# Side-chain choices in a nanobody against a RelE/ParE toxin

The target is a RelE/ParE family toxin from a type II toxin-antitoxin system. Its site comprises strand residues D56–V59, M63, T65 and V78–H82, the loop segments P60–G61 and L83–F85, and a partly helical patch around A14 and A18.

Target sequence: MSWAWEYAFGAEEAARTAPTAFLTEVERKAAELVRAAEAQYLQGRSHVGGDPKGGDITVPGGMFTYRIVVRAERVYVVQITHLGF

Starting nanobody sequence: DVQLVESGGGLVQAGGSLRLSCAASGFTFSDYPMYWGRQAPGKGREWVSGINSDGSSTAYASSVKGRFTISRDNAKNTLYLQMNNLKPEDTALYYCARLVRKGGSIVNYGQDHWGQGTQVTVSS

In silico complex, binder last:
């Protein structure tokens, strides 16, 4: 299984109701996080210790929270927050 | 009491620059994402820029990207907006707000406090 991202922990339900333009920005940034994680953990460097900390990423119109699970080779988007002006 | 006080607005010619400040008090500033919004006369509110709590992630509306820079100084409890290459269409009341999450992953917005705003007027 190669590195990928997915919505998790209820964020998949929130994604069904969020505006498409906002989701496009979230998903673009999530893909960037995947490529960074893949480069870090596939270049012959063994993963030692626990998973890296996740974080919050700001995108146009809001933000999302993510987690990285190295053994699963996944970036999980676990919360999205859209500011509805 | 949560308070946000904007300053730094004024009258400026097109092509000019201004730096807005938002002084925060009454809450732990470093725990909250922040954003700038604006409202032009006779128009709805527009999200301008946002920044996460430690300043490591920023985003901009397409209309200001490349011209405006959001930043924060958590030691001084202050949010900033550097506005360069100003245009007449940037004329608006600018206000800061903190983001407070409510109701899970999708919120309309969670701002429970905002400043009175600072006026920016860009002449041609």
């Amino acid at each position: 299984m190669s590195w990928a991202w997915e919505y998790a922990f209820g964020a998949e339900e929130a994604a069904r109701t969020a505006p498409t333009a906002f989701l496009t920005e979230v998903e673009r940034k999530a893909a960037e996080l995947v490529r960074a994680a893949e480069a870090q953990y596939l270049q012959g460097r063994s993963h030692v210790g626990g998973d890296p900390k996740g974080g919050d990423i700001t995108v146009p119109g809001g933000m999302f929270t993510y987690r990285i699970v190295v053994r699963a080779e996944r970036v999980y988007v676990v919360q999205i927050t859209h500011l509805g002006f | 009491d949560v308070q946000l006080v904007e300053s730094g607005g004024g009258l400026v010619q097109a092509g000019g620059s201004l730096r807005l400040s938002c002084a925060a008090s009454g809450f732990t500033f470093s725990d909250y994402p922040m954003y700038w919004g604006r409202q032009a006369p006779g128009k709805g509110r527009e999200w301008v820029s946002g920044i996460n709590s430690d300043g490591s992630s920023t985003a901009y509306a397409s209309s200001v990207k490349g011209r405006f820079t959001i930043s924060r100084d958590n030691a001084k409890n202050t949010l900033y907006l550097q506005m360069n290459n100003l245009k007449p269409e940037d004329t608006a009341l600018y206000y800061c707000a903190r983001l407070v999450r409510k109701g899970g992953s999708i919120v309309n917005y969670g701002q429970d406090h905002w400043g009175q705003g600072t006026q920016v007027t860009v002449s041609s």

Every structure and outcome here is a computed prediction, with no experimental test behind it. Residues are numbered sequentially along each chain. Each variant is built from and compared with the parent, the best design so far, and all edits are in the binder.

## 1. Y35→I/V107→T

What happens with isoleucine in CDR1 and threonine in CDR3?

Prediction: The pair is expected to give a weaker binder. In the parent, Y35 rests against target L83 and F85, while V107 grazes target H82. The variant cannot be placed reliably. Losing the ring may matter, but neither edit is isolated.

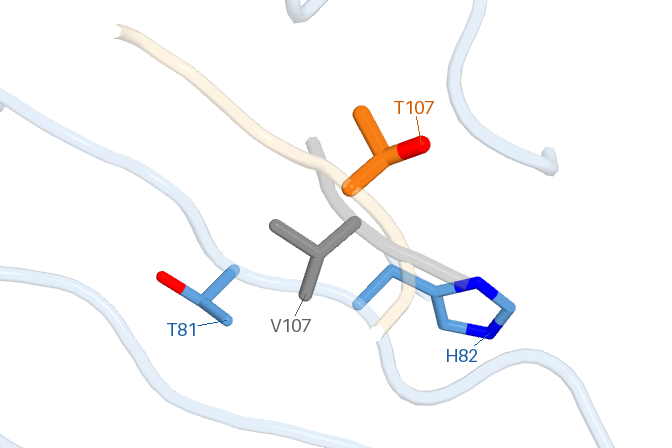
V107→T overlaid on the parent's pose, with the old side chain gray, the new one orange, and target T81 and H82 blue. Each close-up shows one of several predicted models, with close polar atoms joined by dashes; only those that persist from model to model count as bonds in the text.

## 2. P33→M

How does methionine compare with proline in CDR1?

Prediction: The predicted effect is neutral, so the parent stays. Methionine keeps the contact with target M63 and reaches target T58, but binder N52 and S57 lose their backbone hydrogen bonds to that threonine. Gain and loss may cancel.

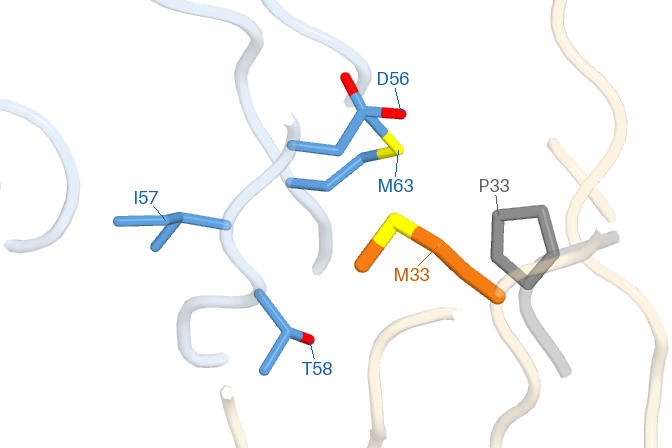
P33→M beside target D56, I57, T58 and M63.

## 3. I51→H

What does histidine do at this CDR2 position?

Prediction: Binding is expected to stay about the same, and the edit is dropped. Either residue only brushes target T58, which suggests that this side chain contributes little to the interface.

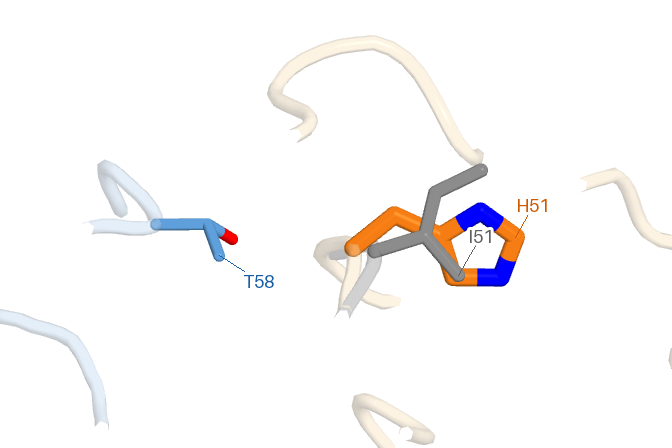
I51→H beside target T58.

## 4. G50→L/L99→W

What comes of adding hydrophobic bulk to CDR2 and CDR3?

Prediction: Modelled binding hardly changes, and the parent remains. G50 skims target T58, whereas leucine lies against T58, G62 and L83. Tryptophan retains L99's contacts with target M63, T81 and L83 and adds G62. Hydrogen bonds to target T58 rearrange, perhaps offsetting the extra packing.

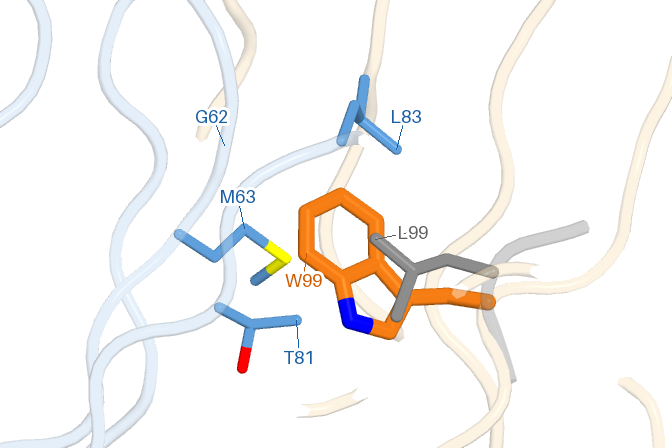
L99→W among target G62, M63, T81 and L83.

## 5. S57→Q/R101→S

What if one polar side chain grows while another shrinks and loses its charge?

Prediction: The predicted effect is neutral, and neither edit is kept. Glutamine stays against target I57 but exchanges serine's hydrogen bonds with target T58 for one with K29. Binder position 101 trades a salt bridge to target D56 for hydrogen bonds to Q79 and T81. The new bonds may compensate for the old.

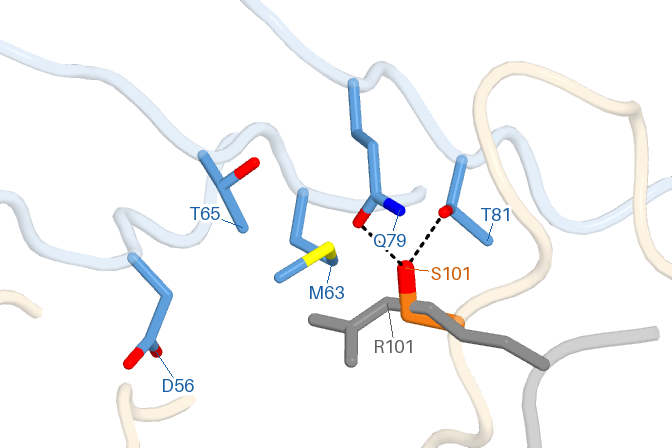
R101→S near target D56, Q79 and T81.

## 6. G50→Q/S105→Y

How do glutamine and tyrosine fare in place of two small residues?

Prediction: This variant is expected to be a much weaker binder. The parent's G50 lies near target T58, and its S105 against target Q79. Crowding is plausible, but there is no dependable pose to show it, and either edit could be responsible.

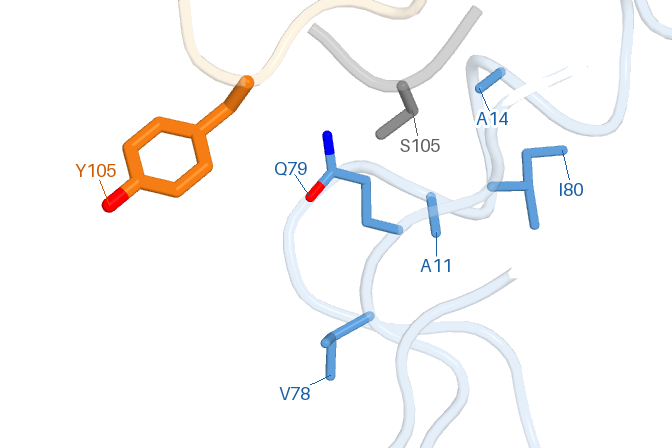
S105→Y overlaid on the parent's pose, near target A11, A14 and V78–I80.

## 7. S53→K/I106→T

What follows from lysine in CDR2 and threonine in CDR3?

Prediction: The predicted effect is positive, and this variant becomes the parent. S53 has no consistent target contact, while lysine just reaches target D56, possibly adding charge attraction. Binder position 106 loses its backbone pairing with target I80 and lightly touches A14. These contacts do not clearly explain the gain or assign it to either edit.

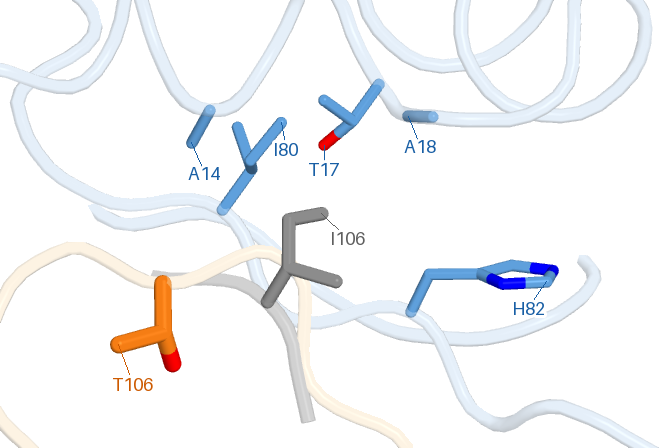
I106→T near target A14, A18, I80 and H82.

## 8. S57→T

Does one extra methyl group matter in CDR2?

Prediction: A weaker binder is expected. The parent's S57 sits against target I57 and makes two hydrogen bonds with target T58. Threonine keeps a hydroxyl, but its branching may disturb that fit; its own contacts are uncertain.

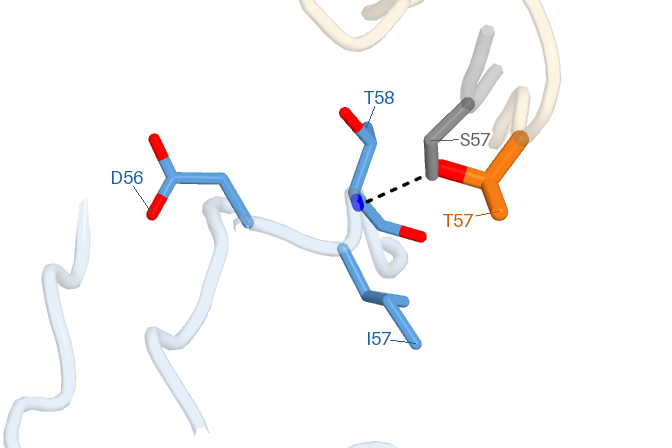
S57→T beside target D56, I57 and T58.

## 9. Y35→I/R101→S

How do these two previously tried edits behave together?

Prediction: Their predicted effect is negative. Isoleucine still meets target L83 and F85. In this parent, R101 forms a salt bridge with target D56, lies along M63 and T81, and hydrogen-bonds to T65; serine offers only a bond to target Q79. That loss may matter, but R101→S also appears in a neutral pair, while both variants with Y35→I fall behind.

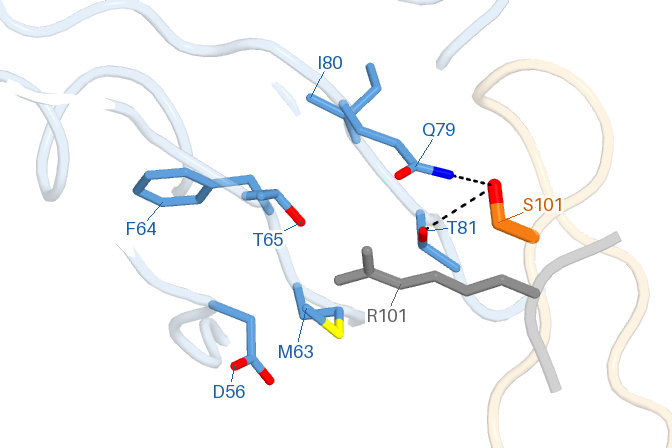
R101→S near target D56, M63, T65, Q79 and T81.

## 10. S57→L

What happens when this serine becomes hydrophobic?

Prediction: The predicted effect is strongly negative. No reliable pose emerges. Leucine lacks the hydroxyl that bonds to the backbone of target T58, and its branched bulk may fit poorly beside I57. Size alone seems insufficient, since glutamine is tolerated in variant 5.

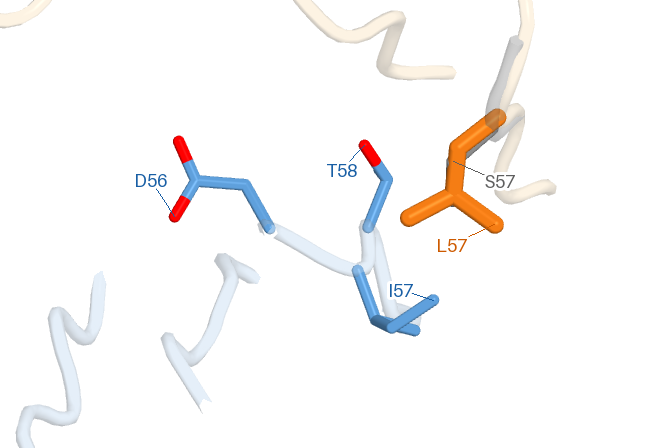
S57→L overlaid on the parent's pose, beside target D56, I57 and T58.

## 11. N52→H

How does a histidine ring compare with an amide in CDR2?

Prediction: Histidine is expected to make a weaker binder. Asparagine hydrogen-bonds to the backbone of target D56 and, through its own backbone, to target T58. Histidine merely leans on D56, and binder S57 also loses a bond to target T58. The thinner network probably explains the decline.

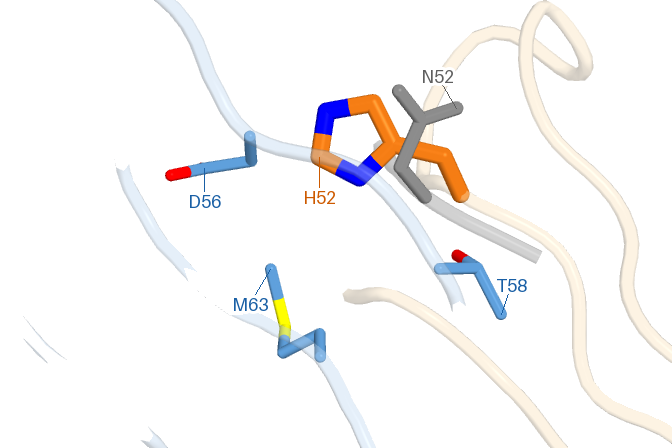
N52→H near target D56, T58 and M63.

## 12. G50→T

What does a small side chain do in place of this glycine?

Prediction: Its predicted effect is negative. Threonine makes fuller contact with target T58, which gains hydrogen bonds from binder residues 57–59. However, binder N52 loses its bond there, and binder W47 loses contact with target G61. New contacts apparently need not repay those they displace.

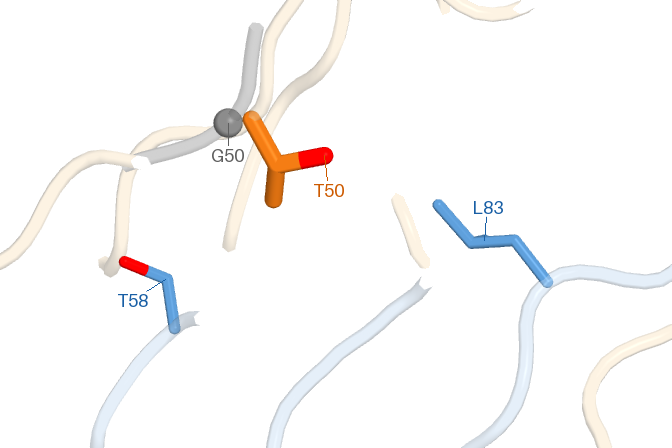
G50→T near target T58 and L83.

## 13. G50→H/K53→N

What if CDR2 gains a ring and gives up its lysine?

Prediction: A far weaker binder is expected. The parent's G50 and K53 lightly touch target T58 and D56, respectively, and the variant's placement is uncertain. Poor accommodation of histidine, lost charge attraction or both could contribute.

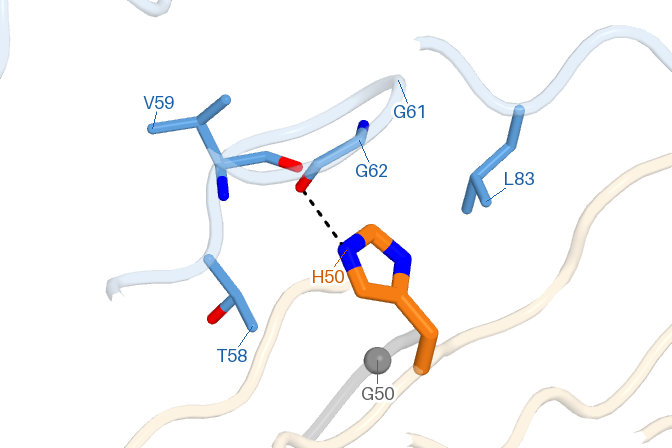
G50→H among target T58, V59, G61, G62 and L83.

## 14. Y109→G

What comes of removing an aromatic side chain from CDR3?

Prediction: The variant is expected to be a stronger binder and becomes the parent. Tyrosine lies against target L83 and G84; glycine instead forms a backbone-to-backbone hydrogen bond with target H82. Binder S105 and T106 also gain bonds to the backbone of target I80. Glycine's flexibility and small size may let CDR3 settle along that strand.

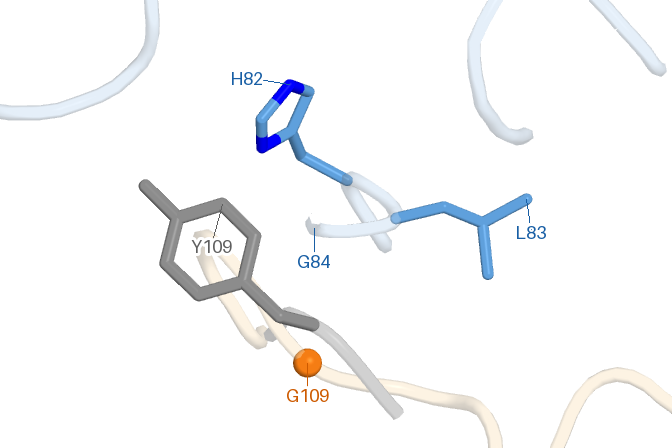
Y109→G beside target H82, L83 and G84.

## 15. V107→F

How does a larger hydrophobic residue fare by the helical patch?

Prediction: The predicted effect is negative. Valine nestles against target A14 and A18, whereas phenylalanine only grazes T81 and H82. Binder S105 and T106 lose their bonds to target I80, suggesting that the ring displaces the loop.

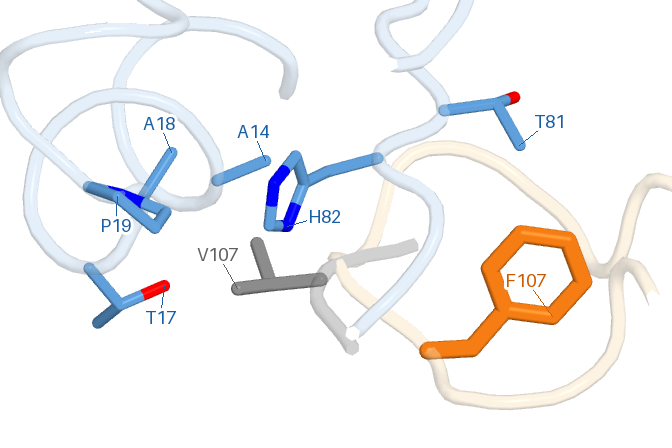
V107→F near target A14, A18, T81 and H82.

## 16. Q111→T

What does a shorter polar residue do here in CDR3?

Prediction: The edit has a positive predicted effect and is kept. Glutamine hydrogen-bonds to the backbone of target G84, while threonine makes only glancing contact with L83. The contacts do not explain the improvement.

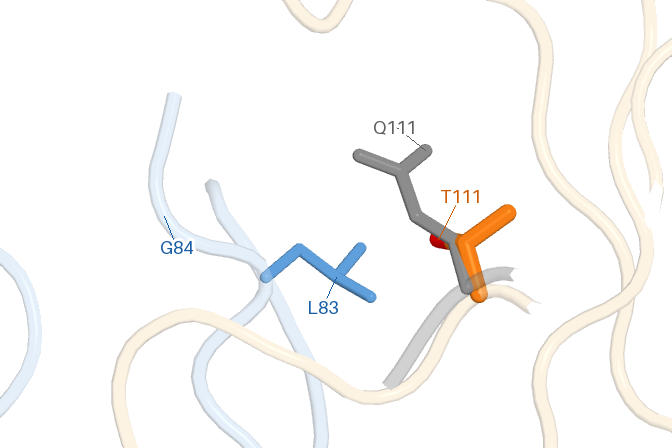
Q111→T beside target L83 and G84.

## The resulting design

Variant 16 is the best overall. It carries S53→K/I106→T/Y109→G/Q111→T, has a confidently modelled interface, and is expected to be a much stronger binder than the start.

Final sequence: DVQLVESGGGLVQAGGSLRLSCAASGFTFSDYPMYWGRQAPGKGREWVSGINKDGSSTAYASSVKGRFTISRDNAKNTLYLQMNNLKPEDTALYYCARLVRKGGSTVNGGTDHWGQGTQVTVSS

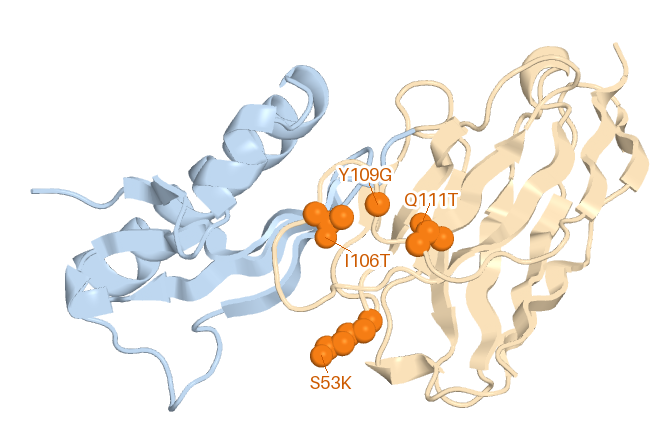
The final complex, with the target pale blue, the binder pale orange, and side chains that differ from the start as orange spheres.

## What this target wants from a binder

The predictions favor hydrogen bonding along two target strands. At target D56–T58, they favor compact polar side chains, binder N52 and S57. At target Q79–H82, they favor a CDR3 that bonds largely through its backbone across residues 104–109, with glycine at 109 and a modest hydrophobic valine at 107 facing target A14 and A18.

Hydrophobic contacts complete the modelled interface: binder Y35 covers target L83 and F85, binder W47 covers target V59–G61 and F85, and binder P33 and L99 meet target M63. Binder R101 supplies a positive charge opposite target D56, though it may be replaceable. K53 and T106 are favored as a pair, and T111 on its own.

The predictions argue against threonine or leucine at binder position 57, histidine at 52 and phenylalanine at 107, and less directly against losing the ring at 35. Glycine is the safest choice at 50: every variant with a polar replacement falls behind, while leucine, tried only with L99→W, brings no net gain.